Designing a minibinder against a Lunatimonas HPt domain-containing protein

The starting design is a 67-residue minibinder that lays two helices and their connecting loop across a mostly helical face of its target, an HPt domain-containing protein from Lunatimonas.

Target: MESIGRHIDYDKVEEMVEGDEEFRTQLFQAIQVAIRELQDTYAKGIMLKDMDMIRQARHKIKPTLFLFGLETLNRTLSDGKRLMSAGGMDQDFSDHLRSFMGVINELQEELEKFV

Starting design: MSEIEKAIKFLEKRADRIEKILDLVKEYRDDDDDDTDAFADVLKFLLRISKPGLKSLKEARKELKKK

Backbone model:
Amino acid sequence: MESIGRHIDYDKVEEMVEGDEEFRTQLFQAIQVAIRELQDTYAKGIMLKDMDMIRQARHKIKPTLFLFGLETLNRTLSDGKRLMSAGGMDQDFSDHLRSFMGVINELQEELEKFV
Amino acid sequence: MSEIEKAIKFLEKRADRIEKILDLVKEYRDDDDDDTDAFADVLKFLLRISKPGLKSLKEARKELKKK
């Protein structure tokens, strides 16, 4: 039984690529680069307590979140935004980072099936 | 000839789709003209590297039509 993707809305992907298999691979590779950038800058921003870096990381990934229906990642980032808005950067973000990295790892594994 | 025309059409369609996606990226951003995000940069690169191949195919088509 072939697995169904848990993070990516493949109907949205097909609307963009319209059967172009090489472009589909290229599009997934572009998403991989964006996700790696998010992973690096978001975690670094939290470790440095740099709210501007965190905001920019969320801002930069926003088109990818909506274009490809990345609902779980979007919710995870929204949860982080809520925590930071309510309590500032002097909180313990270990549980949030664990959740974030788990979602990132699952998404990266899903993307690797197609590249 | 027919294969060259198919290749040109296919590559032009892909380029058009990339440009449409880049337009959507701009719609989801709050900034006027910030195109530095990694996703957009990869797509712009893909668009840029496709131009020499498309140009070569169009030149080949033109040469075949002269005969």
């Amino acid at each position: 039984m072939e697995s169904i993707g848990r993070h990516i809305d493949y109907d949205k992907v097909e609307e963009m690529v319209e059967g172009d298999e090489e472009f589909r691979t290229q599009l997934f590779q572009a998403i991989q680069v964006a996700i790696r950038e998010l992973q690096d800058t978001y975690a670094k921003g939290i470790m440095l307590k740099d709210m501007d870096m965190i905001r920019q990381a969320r801002h930069k990934i926003k088109p990818t979140l909506f274009l490809f229906g990345l609902e779980t990642l979007n919710r995870t980032l929204s949860d982080g935004k809520r925590l930071m808005s309510a309590g500032g950067m002097d909180q313990d973000f270990s549980d949030h980072l664990r959740s974030f990295m788990g979602v990132i790892n699952e998404l990266q594994e899903e993307l690797e099936k197609f590249v | 000839m027919s294969e060259i025309e198919k290749a040109i059409k296919f590559l032009e369609k892909r380029a058009d789709r990339i440009e449409k996606i880049l337009d959507l990226v701009k719609e989801y951003r709050d900034d006027d003209d910030d195109d530095t995000d990694a996703f957009a940069d990869v797509l712009k690169f893909l668009l840029r590297i496709s131009k020499p191949g498309l140009k070569s195919l169009k030149e080949a088509r033109k040469e075949l039509k002269k005969k």

On the binder's first helix, Lys13, Arg14 and Arg17 meet an acidic patch of target Glu18, Asp20 and Glu22. Binder Ile18 and Ile21 cover target Phe23, while binder Leu24, Val25 and Tyr28 lie over target Pro63, Phe66 and Leu67. The loop passes target His59 and Lys60, and the second helix follows the target from Gln26 to Glu37.

All structures and outcomes here are computed predictions, untested by experiment. Each mutant is compared with its parent, the best design so far. Edited residues belong to the binder, and the partners they touch to the target.

1. F10Y + L43A changes Phe10, which rests on Asp20, and second-helix Leu43, which grazes Leu27 and Ala30. Upon these edits, the complex is predicted to form far less readily. No reliable pose emerges to explain this, though losing leucine's bulk may loosen the binder's packing.

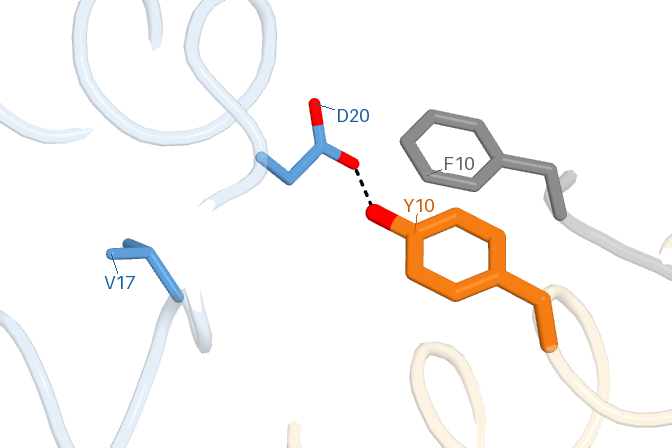
F10Y near target Val17 and Asp20, with the old side chain gray, the new one orange and target residues blue. These views use one predicted model apiece and draw its polar contacts as dashes; the description keeps to bonds found in a majority of the models.

2. F10K + I21V changes Phe10 again and shortens Ile21, which touches Met16 and Phe23. This mutant seems, in prediction, to bind about as strongly as the parent, which stays. Lys10 finds no lasting partner, Val21 keeps only Met16, and binder Ala38 loses its backbone hydrogen bond to Glu37, suggesting some slack in these contacts.

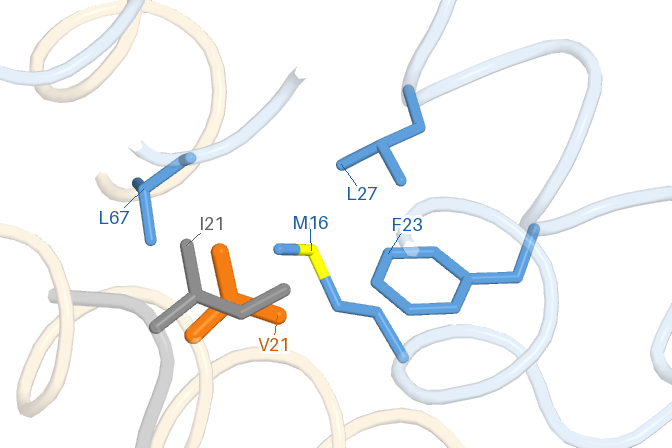
I21V beside target Met16 and Phe23.

3. D37S + L43M replaces loop Asp37, against Lys60, and the lightly engaged Leu43. Given these edits, the binder is expected to bind better, and it becomes the parent. Ser37 stays on Lys60, joined by binder Asp35, and Met43 settles against Leu27. Flexible methionine may reach that hydrophobic surface more easily, but either edit could be responsible.

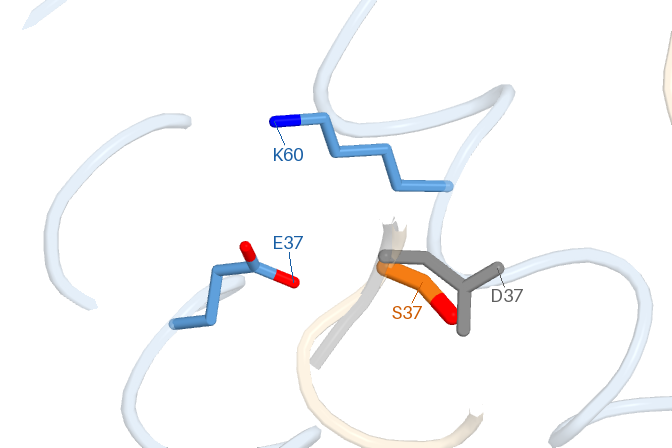
D37S near target Glu37 and Lys60.

4. I21Y + S37Q enlarges Ile21, on Met16 and Phe23, and Ser37, on Lys60. Upon this change, the modelled complex forms far less readily. There is no dependable pose; one possibility is that tyrosine overfills the space isoleucine occupies.

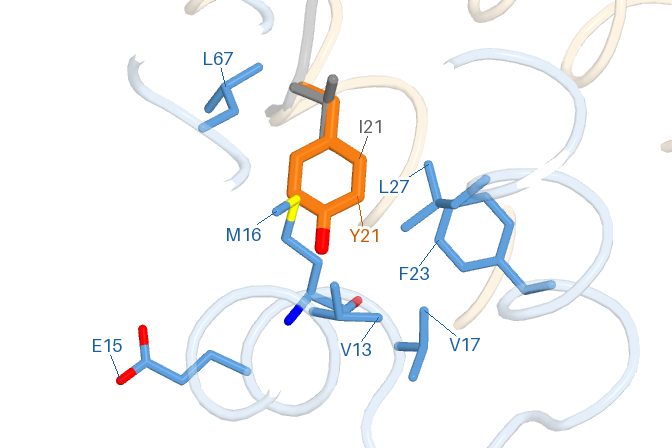
I21Y laid onto the parent's pose, with target Met16, Phe23, Leu27 and Leu67.

5. D30E + F39M alters loop Asp30, which brushes His59, and second-helix Phe39, among Leu27, Ala30, Ile31 and Phe68. Predicted binding seems about as strong as before, so the parent stays. Glu30 reaches His59 more fully, Met39 trades Leu27 for Thr64, and binder Asp35 leaves Lys60. A long hydrophobic chain can apparently stand in for the ring.

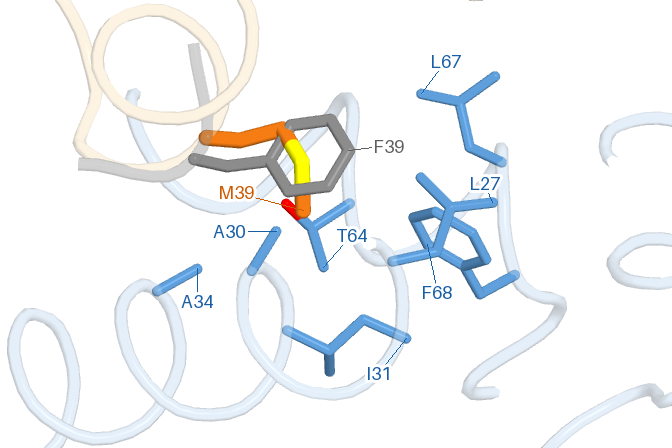
F39M among target Ala30, Ile31, Thr64 and Phe68.

6. R14Y + Y28L replaces Arg14, salt-bridged to Asp20 and Glu22, and Tyr28, now on Lys62, Pro63 and Phe66. With these edits, the binder is expected to bind worse. Tyr14 touches Phe23 and hydrogen-bonds to Gln26, while Leu28 covers Pro63, Phe66 and Leu67. Lost charge pairing at position 14 is a plausible cause, even though binder Arg17 picks up Asp20.

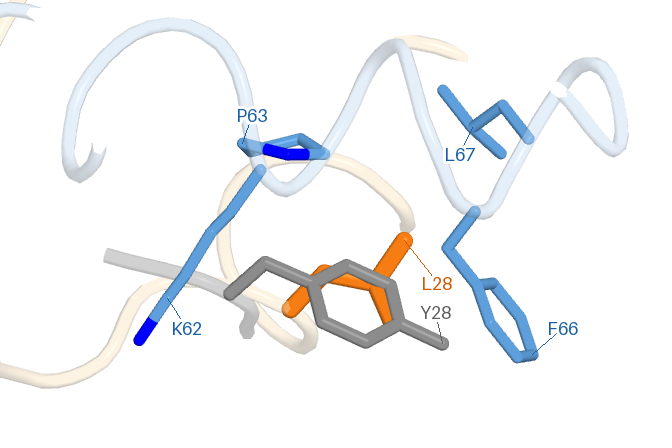
Y28L beside target Lys62, Pro63, Phe66 and Leu67.

7. V25A trims the valine resting on Pro63. Upon this edit, the complex is computed to form about as readily, and the parent stays. Alanine still reaches Pro63, so valine's branches probably add little.

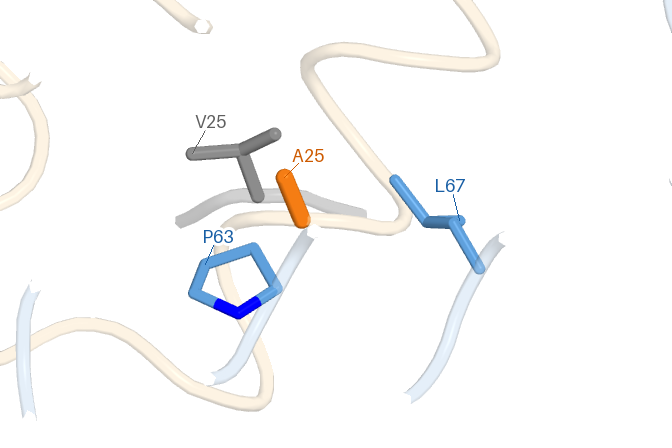
V25A near target Pro63 and Leu67.

8. L24V shortens the leucine lying against Leu67. This mutant seems to bind more strongly in the prediction and becomes the parent. Val24 touches both Phe66 and Leu67, and binder Tyr28 gains a backbone hydrogen bond to His59, although binder Phe39 leaves Leu27. The compact side chain may let the helix seat more snugly.

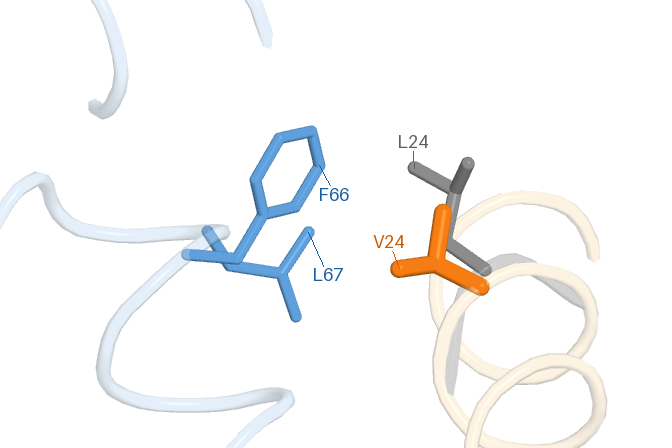
L24V beside target Phe66 and Leu67.

9. V24A + D35E trims that valine on Phe66 and Leu67 and lengthens loop Asp35, now salt-bridged to Lys60. Given this pair, the binder is predicted to bind worse. Ala24 only skims Leu67, and Glu35 touches Lys60 without the salt bridge. Both the thinner hydrophobic packing and the lost charge pair could contribute.

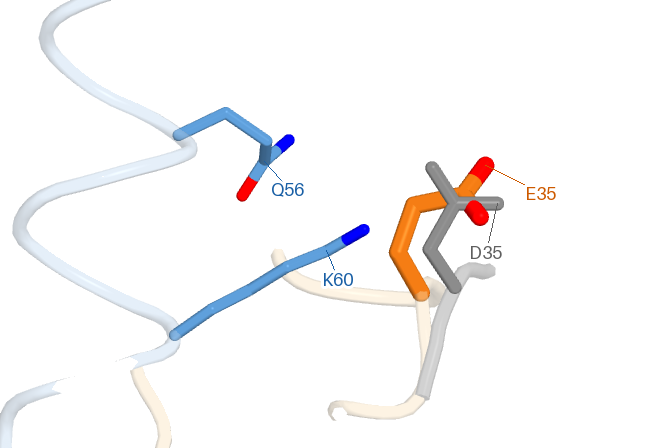
D35E near target Gln56 and Lys60.

10. I21W puts tryptophan where isoleucine meets Met16 and Phe23. Upon this edit, the complex is predicted to form far less readily. No trustworthy pose results. The edit stands alone and echoes mutant 4, suggesting that this site has no room for a large ring.

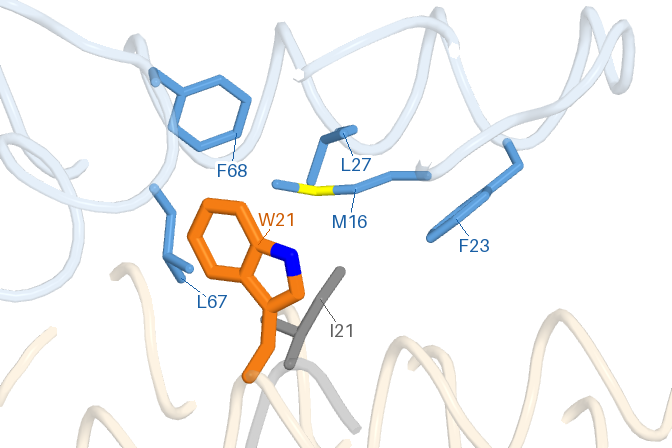
I21W among target Met16, Phe23, Leu27 and Leu67.

11. R17Y + F39L replaces Arg17, salt-bridged to Glu18, and Phe39, now on Ala30, Leu67 and Phe68. As modelled, the mutant seems to bind less strongly than the parent. Tyr17 spreads over Glu15, Met16, Glu18 and Phe23, adding hydrogen bonds, while Leu39 touches Thr64 and Phe68. Leucine may fill its hydrophobic site too poorly, though the edits are not separated.

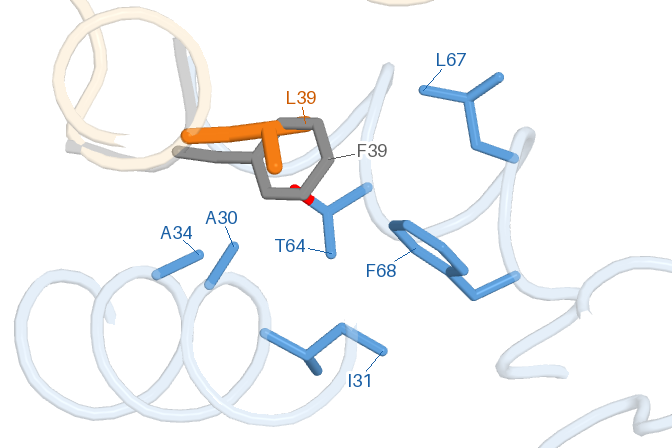
F39L among target Ala30, Thr64, Leu67 and Phe68.

12. R17T changes only the arginine paired with Glu18. Given threonine, the binder is expected to bind much the same, and the parent stays. Thr17 lies against Met16 and Phe23, so new packing may offset the lost salt bridge.

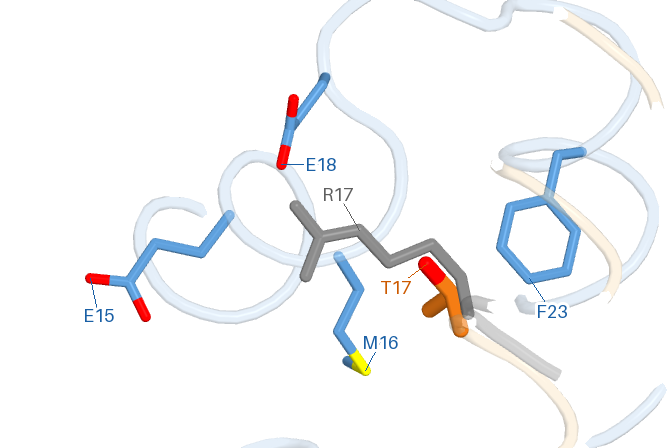
R17T near target Met16, Glu18 and Phe23.

13. R14K + L46F alters Arg14, bridging Asp20 and Glu22, and second-helix Leu46, on Gln26. Upon these edits, the computed complex forms less readily. Lys14 keeps Glu22 and Phe23 and hydrogen-bonds to Gln26 but loses Asp20; Phe46 remains on Gln26. Lysine's amine probably cannot span the acids as arginine's broad guanidinium does, though Phe46 may share the cost.

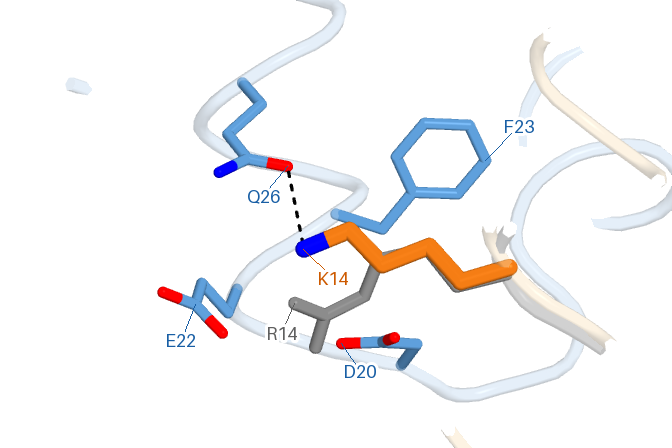
R14K beside target Asp20, Glu22, Phe23 and Gln26.

14. I21V + A38P shortens Ile21, on Met16 and Phe23, and replaces Ala38, which touches Val33 and makes a backbone hydrogen bond to Glu37. Predicted binding seems far weaker than the parent's. Val21 loses Phe23, and Pro38, lacking an amide hydrogen, loses the bond. Mutant 2 tolerates both losses, so proline may also disturb the start of the second helix; neighbouring binder Ser37 does leave Lys60.

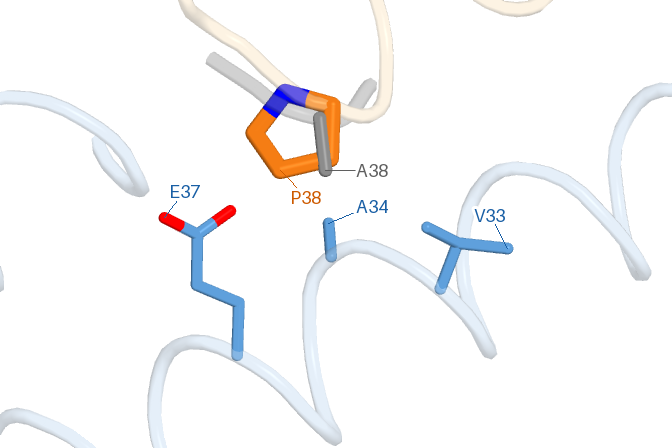
A38P beside target Val33, Ala34 and Glu37.

15. R17K + R29E changes Arg17, paired with Glu18, and loop Arg29, at the fringe of His59. With these edits, the binder is predicted to bind about equally well, and the parent stays. Lys17 touches Glu18 without a salt bridge and Glu29 remains peripheral, so neither arginine appears essential.

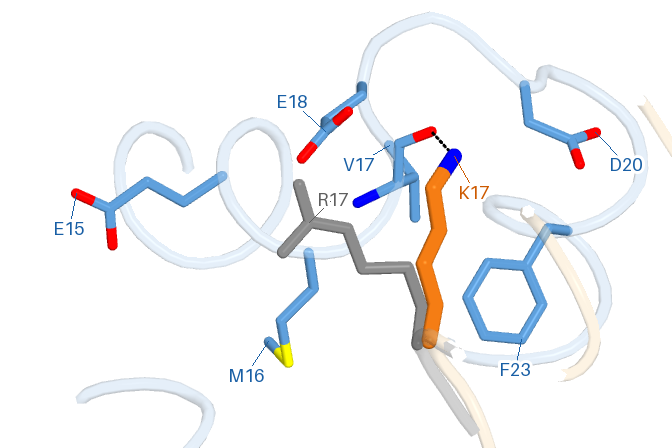
R17K near target Met16, Glu18 and Phe23.

16. F10T + R17S puts small polar residues in place of Phe10, on Asp20, and Arg17, on Glu18. Upon these edits, the complex is predicted to form more readily, and this mutant becomes the parent. Thr10 hardly reaches Asp20, while Ser17 hydrogen-bonds to the Met16 backbone and rests on Phe23. The gain could come from that close-range bond, from removing a hydrophobic ring beside an acid, or both.

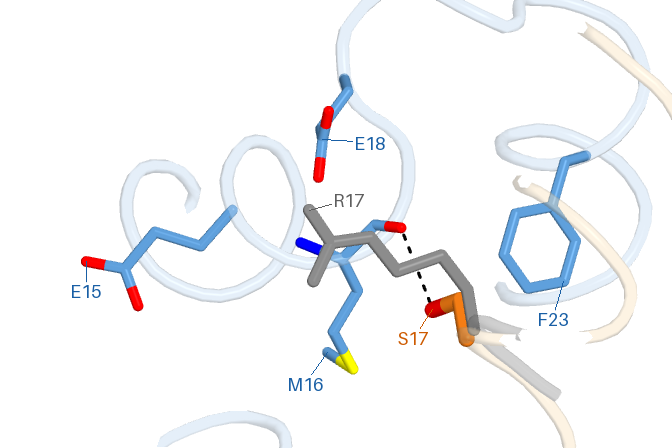
R17S beside target Met16, Glu18 and Phe23.

17. D30F + A38P replaces Asp30, brushing His59, and Ala38, bonded through its backbone to Glu37. In the model, this mutant seems to bind less strongly. Phe30 stays marginal, and Pro38 touches Val33 and Glu37 without the hydrogen bond. Proline is again the likelier cause, although it is never tried alone.

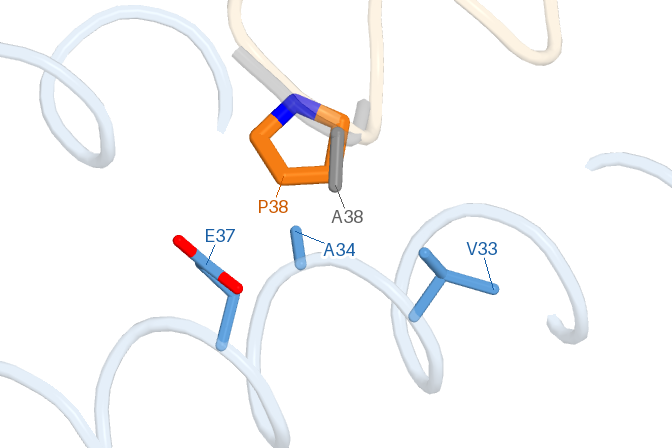
A38P near target Val33, Ala34 and Glu37.

18. R14F + I18F replaces Arg14, paired with Asp20 and Glu22, and Ile18, on Phe23. Given both rings, the binder is expected to bind far worse. Its placement is uncertain, but lost salt bridges and crowding around target Phe23 are reasonable guesses.

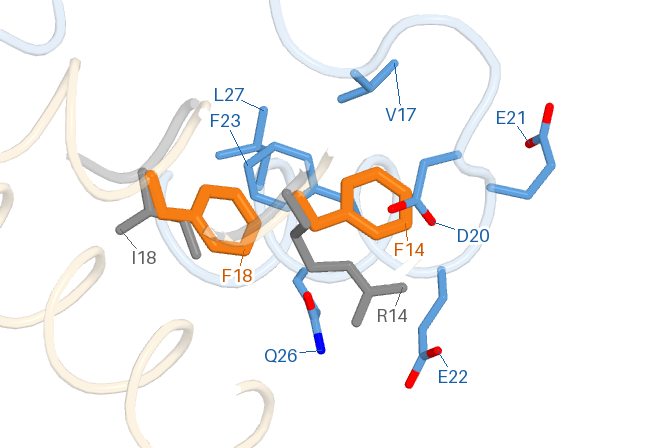
R14F + I18F laid onto the parent's pose, with target Asp20, Glu22 and Phe23.

The best design is mutant 16, which carries F10T + R17S + L24V + D37S + L43M. It has a confidently modelled interface and is predicted to bind far better than the start.

Final design: MSEIEKAIKTLEKRADSIEKILDVVKEYRDDDDDDTSAFADVMKFLLRISKPGLKSLKEARKELKKK

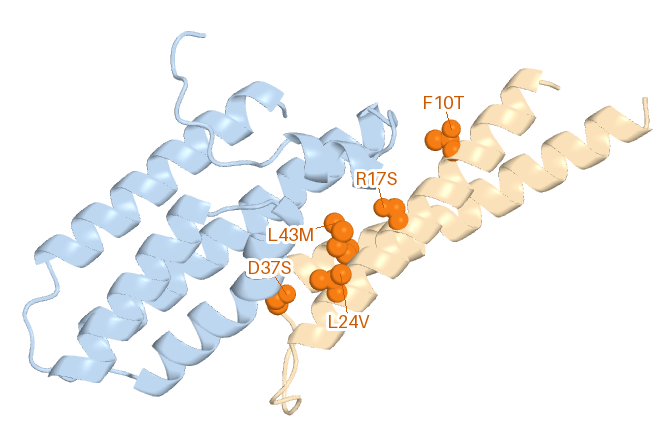
The final complex, with the target pale blue, the binder pale orange and side chains that differ from the start as orange spheres.

Against this target, the predictions favor a closely fitted hydrophobic centre with charge pairing at its edge. On the first helix, that means arginine at 14 for target Asp20 and Glu22, and moderate aliphatic residues at 18 and 21 for target Phe23 and Met16. Valine at 24 suits target Phe66 and Leu67, with binder Tyr28 retained alongside. Position 17 needs no charge, and serine there is favored together with threonine at 10.

Along the loop and second helix, the predictions favor serine at 37 together with methionine at 43, alanine at 38 beside target Glu37, and phenylalanine or methionine at 39 facing target Ala30 and Phe68. They argue most clearly against a large aromatic residue at 21. On the less certain evidence of paired edits, they also disfavor replacing binder Arg14, shrinking 24 or 43 to alanine, and placing proline at 38 or leucine at 39.